Student: The target is a bacterial UPF0033 domain-containing protein: MDSSLDARGLLCPMPVVRARQAMQDLDAGDVLEILATDRGSVTDIPAWCESQEHQLLHWEEQDGVFRYYVRKGS

The starting binder is an antibody Fv: VH: QVQLVQSGAEVKKPGASVKVSCKAFGYTFTSYYIHWVRQAPGQGLEWVGWILPKNGITNYAQKFQGRVTMTRDTSISTAYMELSRLRSDDTAVYYCARYEHYQTRFDIWGQGTMVTVSS VL: DIQMTQSPSSVSASVGDRVTIACRASESIEKYLNWYQQRPGKAPQLLIYAADNLESGVPSRFSGSGSGTDFTLTINSLQPEDFATYYCQQVLAIPVTFGGGTKLEIK

Backbone model:
């Protein structure tokens, strides 16, 4: 994990918007951790990864917090 | 003619439940969030929560957690909000609104459903 | 929760006047602020989104400005149909919150 984005408390689509901004500072192959609490992120993050050709490596939910590990595509 | 049409006014006693419907016309129902917002008489606007019709995922304001249930029936393009254990301070007009989330716009609102809770 | 404070709570004005309504957020919401008009007995109607973008079909006498915590709705040359209540709304964080409203009355 090369960077972490704390998007907890934000209304969708803000986790995606912030994740896109965070990716601008990363290189292809780098891994971004994204934290979110809006349940819409379960739909938005995978769709964003697909559209941008990023790889969603893993995600999990614990105590209402969603964690996504996304590898930046080329 | 994009619009949201809500069910009619309801009068309920304390302790009862109410289920308000919101039928979508003229757009792809599953592509937009539906938010619910209420307004007590003479008062401002209060957010209740949202549902994404595509998959039925919901998010409720903490104040309503445990008393509100939002559902949808995609075959008839209709969203529902049910509020249980009603009390007099739940008296309000309940609105559904379409939320286009990439532009962060609540661009289409239903006409509102008055729910009156009185003994 | 992000509190939205509107001022004034009411204003009396005449047709043709310029009116300014303020909205302040308790923490930065960047430009994630919407403005609504609500006529008596009607649903809110979107006027401005993302602080300063005019919604399609809304008269150009309405404008919005601001970012961060301080926002303004301006109505130039009031018309009779503009006497209504106006609300701001932040859409950055859950829970979504609204200002307390500003009632615009005819003088």
């Amino acid at each position: 994990m090369d960077s972490s984005l704390d998007a907890r408390g934000l209304l969708c689509p803000m986790p995606v918007v912030r994740a896109r901004q965070a990716m601008q500072d990363l290189d292809a192959g780098d891994v971004l951790e994204i934290l979110a609490t809006d349940r819409g992120s379960v739909t938005d993050i995978p769709a964003w990864c697909e559209s941008q050709e990023h790889q969603l490596l893993h995600w999990e939910e614990q105590d209402g917090v969603f964690r996504y590990y996304v590898r930046k595509g080329s | 003619q994009v619009q949201l049409v809500q069910s009619g006014a309801e009068v309920k006693k304390p302790g009862a439940s109410v289920k308000v419907s919101c039928k979508a016309f003229g757009y792809t129902f599953t592509s937009y969030y539906i938010h619910w917002v209420r307004q007590a008489p003479g008062q401002g606007l209060e957010w209740v929560g949202w549902i994404l019709p595509k998959n039925g995922i919901t998010n409720y304001a903490q104040k309503f957690q445990g008393r509100v249930t939002m559902t949808r029936d995609t075959s008839i393009s209709t969203a529902y909000m049910e509020l249980s254990r009603l009390r007099s301070d739940d008296t309000a007009v309940y609105y559904c609104a379409r939320y286009e989330h990439y532009q962060t716009r609540f661009d289409i609102w239903g006409q509102g459903t008055m729910v009156t809770v009185s003994s | 929760d992000i509190q939205m404070t509107q001022s004034p709570s009411s204003v009396s004005a005449s047709v043709g006047d310029r009116v300014t309504i303020a909205c302040r957020a308790s923490e930065s919401i960047e430009k994630y602020l919407n403005w609504y008009q609500q006529r008596p007995g009607k649903a809110p109607q979107l006027l401005i989104y993302a602080a300063d973008n005019l919604e399609s079909g809304v008269p150009s006498r309405f404008s919005g400005s601001g970012s961060g915590t301080d926002f303004t709705l301006t109505i130039n040359s009031l018309q009779p149909e503009d006497f209504a209540t106006y609300y701001c709304q932040q859409v950055l964080a859950i829970p979504v919150t609204f200002g307390g409203g500003t009632k615009l009355e005819i003088k």

Where is the site?

Tutor: It spans the target's loop residues Gly9 to Pro13 and Asp38, and its helical residues Met14, Val17, Arg18, Gln21, Arg39, Gly40 and Asp44. Binder residues always carry VH or VL here, numbered sequentially along each chain. All structures and binding effects are computed, not measured, however plausible they seem. Each mutant is built on and compared with the reference, the best design so far.

Student: VH His101 rests against Pro13, while VL Ile94 touches Leu11 and Asp38 and shares a backbone hydrogen bond with Gly9. What about VH His101 to Tyr with VL Ile94 to Lys?

Tutor: The pair is predicted to diminish binding, and no reliable pose emerges. Lysine's charge may suit nonpolar Leu11 poorly, but either substitution could be responsible.

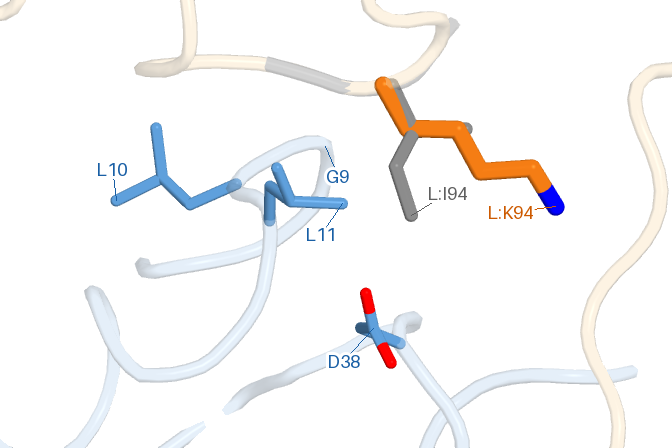
VL Ile94 to Lys near Gly9, Leu10, Leu11 and Asp38, with the old side chain gray, the new one orange and target residues blue. Dashes in these pictures mark polar contacts in a single prediction; a bond that most other predictions lack is treated as absent in the text.

Student: What about VL Tyr32 to Trp with VL Leu92 to Asp? Both old residues touch Met14; the leucine also meets Leu10 and hydrogen-bonds to Leu11, backbone to backbone.

Tutor: This mutant is predicted to boost binding and becomes the reference. The tryptophan reaches Val17 as well as Met14. The aspartate keeps the backbone bond and trades nonpolar packing for a salt bridge with Arg18. Elsewhere, VH His101 gains a hydrogen bond to Asp44, while bonds to Thr43 and Arg39 disappear. Both the broader ring and the charge pairing may help.

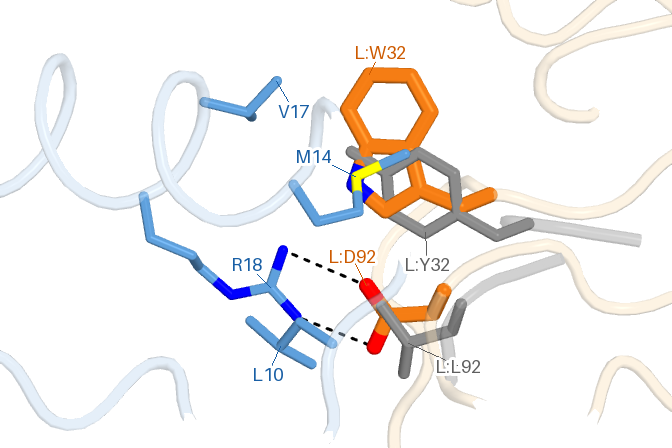
VL Tyr32 to Trp and VL Leu92 to Asp beside Leu10, Met14, Val17 and Arg18.

Student: And VL Asp92 to Phe, replacing that partner of Arg18?

Tutor: It is predicted to diminish binding. Phenylalanine keeps the backbone bond and lies against Leu10 and Met14, which apparently does not repay the lost salt bridge.

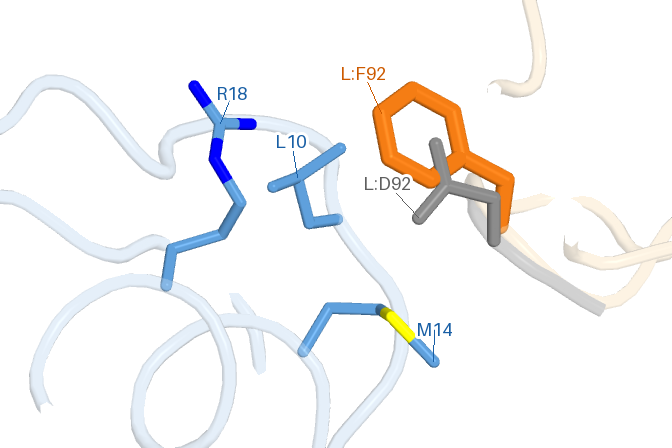
VL Asp92 to Phe with Leu10, Met14 and Arg18.

Student: VL Glu30 also pairs with Arg18, and hydrogen-bonds to Gln21. How does VL Glu30 to Ala fare with VL Asp92 to Leu?

Tutor: Diminished binding is predicted. Alanine makes no lasting contact, leucine returns to Leu10 and Met14, and VL Trp32 loses Val17. Removing both of Arg18's acidic partners is the likely cost.

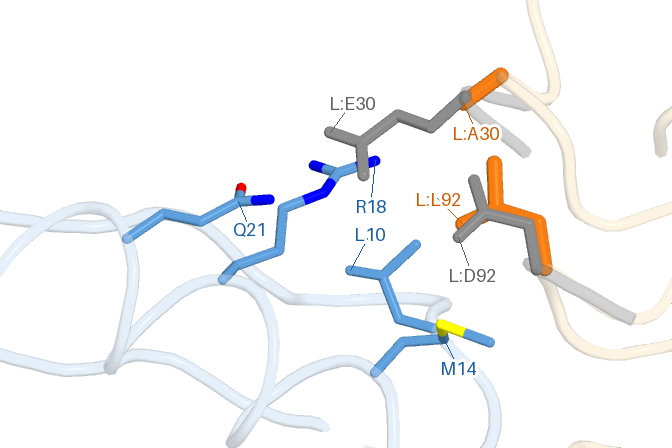
VL Glu30 to Ala and VL Asp92 to Leu near Leu10, Met14, Arg18 and Gln21.

Student: What about VH His101 to Tyr alone? The histidine now touches Pro13 and hydrogen-bonds to Asp44.

Tutor: That is predicted to diminish binding. Tyrosine keeps both interactions, and neighboring binder residues gain packing against Pro13 and Met14, so the contacts do not explain the result.

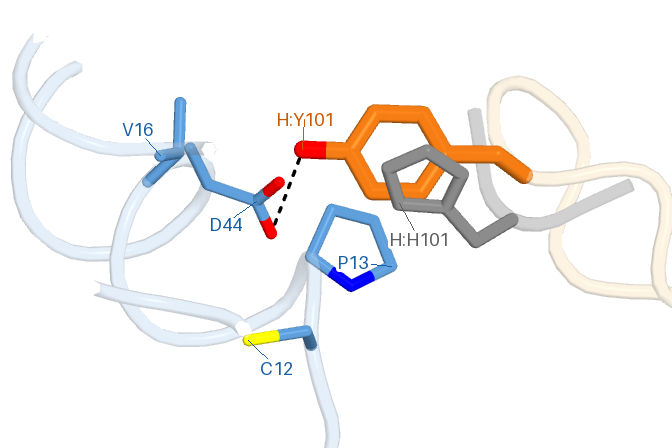
VH His101 to Tyr among Cys12, Pro13, Val16 and Asp44.

Student: VH Tyr33 only grazes Cys12 and Gly40. What does VH Tyr33 to Arg do?

Tutor: It is predicted to boost binding, and the reference now includes it. Arginine forms a salt bridge with Asp38, probably putting an underused position to work. VL Ile94 loses contact with Asp38, while VH Thr104 settles against Pro13 and Met14.

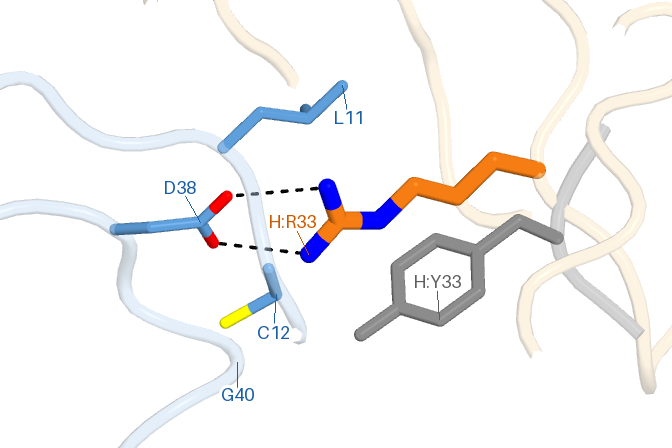
VH Tyr33 to Arg near Leu11, Cys12, Asp38 and Gly40.

Student: VH Tyr99 lies against Leu11 and hydrogen-bonds to the Cys12 backbone. What happens with VH Tyr99 to Ile?

Tutor: Predicted binding diminishes sharply. Isoleucine finds no stable contact, VH His101 leaves Pro13, and VH Arg33 switches from Asp38 to Asp44. The tyrosine's reach and hydroxyl may hold this region in register.

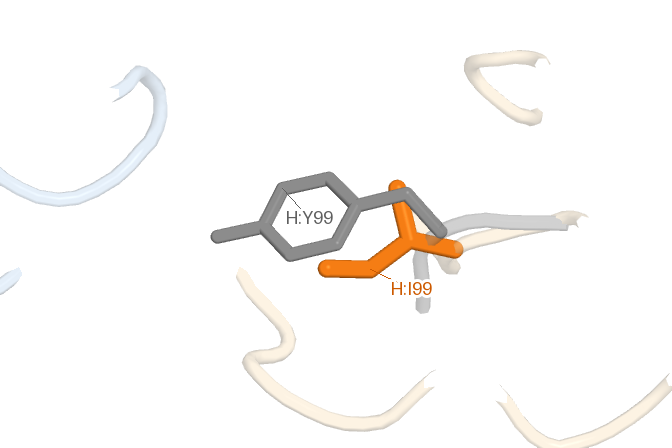
VH Tyr99 to Ile, with the old binder laid onto the new pose and no target residue near enough to draw.

Student: And VH Trp50 to Met? In the reference, that ring just brushes Leu11 and Asp38.

Tutor: The substitution is predicted to diminish binding, although methionine packs against Leu11. The contacts leave this unexplained; perhaps the large ring supports the surrounding binder loops.

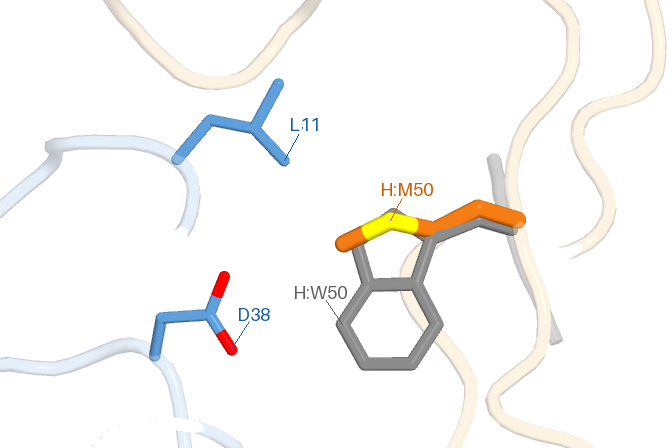
VH Trp50 to Met beside Leu11 and Asp38.

Student: Suppose VL Asp92 to Leu accompanies VL Ile94 to Lys. The old residues contact Arg18 and Gly9 respectively, and both meet Leu11.

Tutor: Together they are predicted to diminish binding greatly, leaving no trustworthy pose. Losing a salt bridge while bringing charge near Leu11 could explain it, but this mutant cannot separate the two.

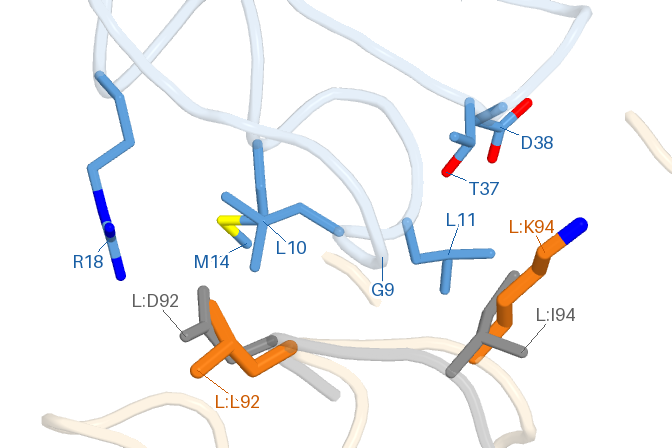
VL Asp92 to Leu and VL Ile94 to Lys, with target residues including Gly9, Leu11, Arg18 and Asp38.

Student: What about VH Thr104 to Val, where threonine touches Pro13 and Met14?

Tutor: A boost in binding is predicted, making this the reference. The contacts stay the same. Valine has a similar shape but replaces the hydroxyl with a methyl, which probably suits these nonpolar neighbors better.

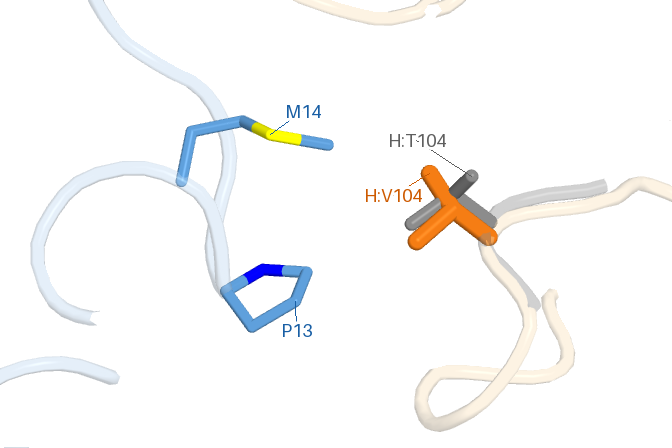
VH Thr104 to Val beside Pro13 and Met14.

Student: How about VH Arg33 to Tyr with VL Asp92 to Leu, changing partners of Asp38 and Arg18?

Tutor: These reversions are predicted to diminish binding greatly. Tyrosine only skims Cys12, Gly40 and Asp44, while leucine meets Leu10 and Met14. Extra packing by VH Trp50 seemingly cannot replace both salt bridges.

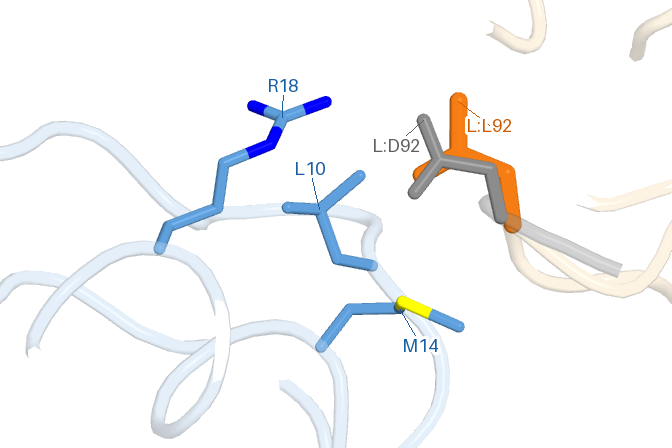
VL Asp92 to Leu near Leu10, Met14 and Arg18.

Student: And VH Tyr99 to Trp, at the position touching Leu11 and bonding to Cys12?

Tutor: It is predicted to diminish binding. Tryptophan retains the Leu11 packing but loses the hydrogen bond. Isoleucine loses both with a larger penalty, suggesting that ring and hydroxyl each contribute.

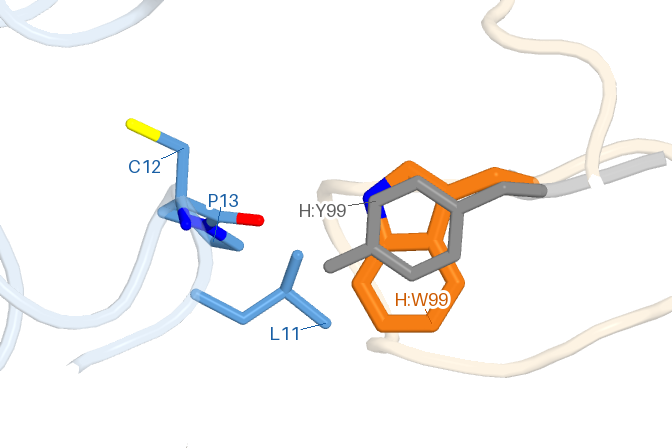
VH Tyr99 to Trp with Leu11, Cys12 and Pro13.

Student: What does VL Asp92 to Leu do alone, given the aspartate's bonds to Arg18 and Leu11?

Tutor: Binding is predicted to diminish steeply. Leucine keeps the backbone bond and touches Leu10 and Met14, but the salt bridge goes, as do the hydrogen bonds from VL Glu30 to Gln21 and VH His101 to Asp44. This isolates the aspartate's value, which probably lies in its charge.

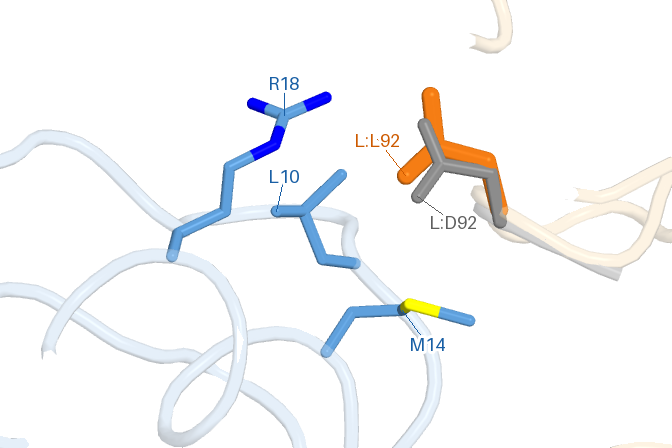
VL Asp92 to Leu beside Leu10, Met14 and Arg18.

Student: And VH Arg33 to Ala, where arginine pairs with Asp38?

Tutor: The prediction is greatly diminished binding. Alanine has no persistent target contact, and VL Glu30 loses its bond to Gln21. A long, positive side chain appears important for reaching Asp38.

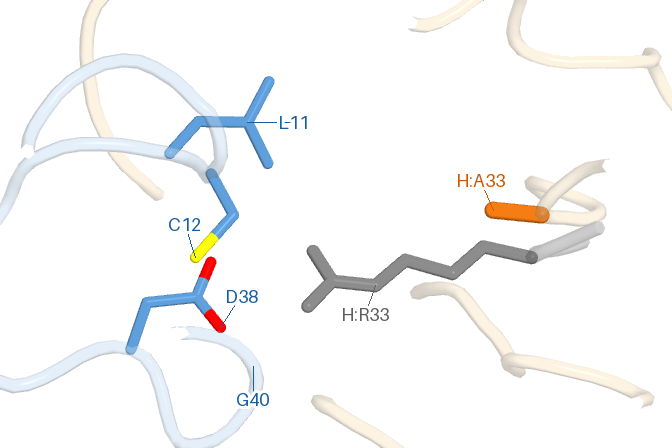
VH Arg33 to Ala near Leu11, Cys12, Asp38 and Gly40.

Student: VL Glu30 contacts Arg18 and Gln21 in the reference. What follows from VL Glu30 to Arg?

Tutor: It is predicted to diminish binding severely. Arginine still touches Arg18 and bonds to Gln21, but like charges now sit together, so repulsion is the likely cause. VL Trp32 also loses Val17.

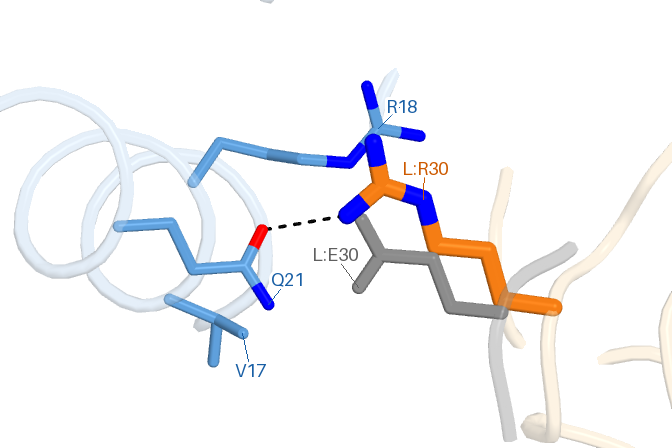
VL Glu30 to Arg with Val17, Arg18 and Gln21.

Student: What about VH Val104 to Glu, where valine rests on Pro13 and Met14?

Tutor: This mutant is predicted to diminish binding greatly, and its placement is uncertain. Burying a carboxylate against that nonpolar patch would presumably be costly.

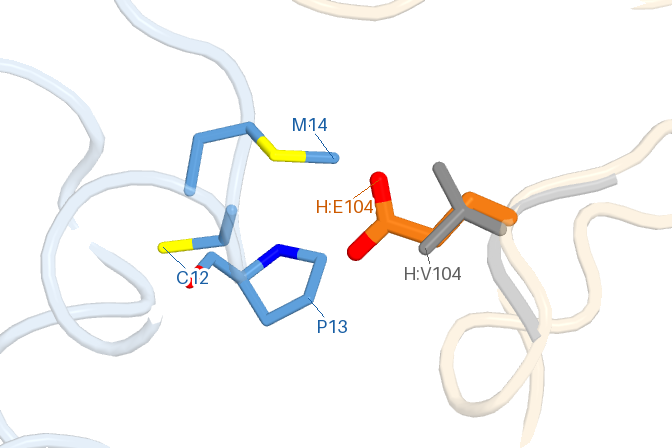
VH Val104 to Glu, laid onto the earlier design's pose, near Cys12, Pro13 and Met14.

Student: And VL Trp32 to Ser with VL Ile94 to Leu? The tryptophan covers Met14 and Val17; the isoleucine meets Gly9 and Leu11.

Tutor: Predicted binding diminishes sharply, with no dependable pose. Serine removes a broad packing surface and leucine shifts the branching beside Leu11; either or both may matter.

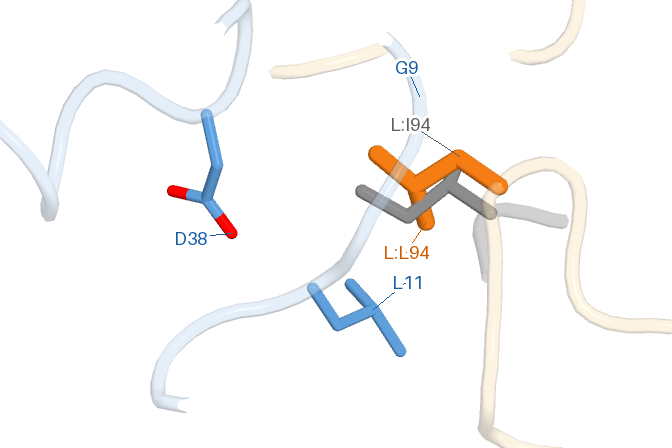
VL Ile94 to Leu near Gly9, Leu11 and Asp38.

Student: Which design is best overall?

Tutor: The one carrying VH Tyr33 to Arg, VH Thr104 to Val, VL Tyr32 to Trp and VL Leu92 to Asp. It has a confidently modelled interface and is predicted to bind far better than the start: VH: QVQLVQSGAEVKKPGASVKVSCKAFGYTFTSYRIHWVRQAPGQGLEWVGWILPKNGITNYAQKFQGRVTMTRDTSISTAYMELSRLRSDDTAVYYCARYEHYQVRFDIWGQGTMVTVSS VL: DIQMTQSPSSVSASVGDRVTIACRASESIEKWLNWYQQRPGKAPQLLIYAADNLESGVPSRFSGSGSGTDFTLTINSLQPEDFATYYCQQVDAIPVTFGGGTKLEIK

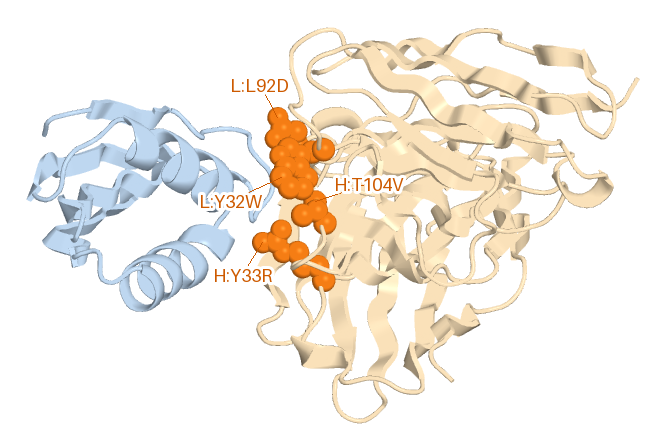
The whole final complex, target pale blue and binder pale orange, with side chains that differ from the start as orange spheres.

Student: What does this target want from a binder?

Tutor: The predictions favor nonpolar packing flanked by complementary charges. Arg18 is best met by acidic VL Glu30 and VL Asp92, and Asp38 by basic VH Arg33. VH Val104 covers Pro13 and Met14, while VH Tyr99 supplies a ring for Leu11 and a hydrogen bond to Cys12. VL Trp32 and VL Ile94 add hydrophobic contact, though neither is varied alone, and the backbones of VL Asp92 and VL Ile94 grip Leu11 and Gly9.

They also favor keeping VH His101 and VH Trp50, and avoiding positive charge facing Arg18, negative charge against Pro13 and Met14, and any trade of these salt bridges for extra nonpolar contact.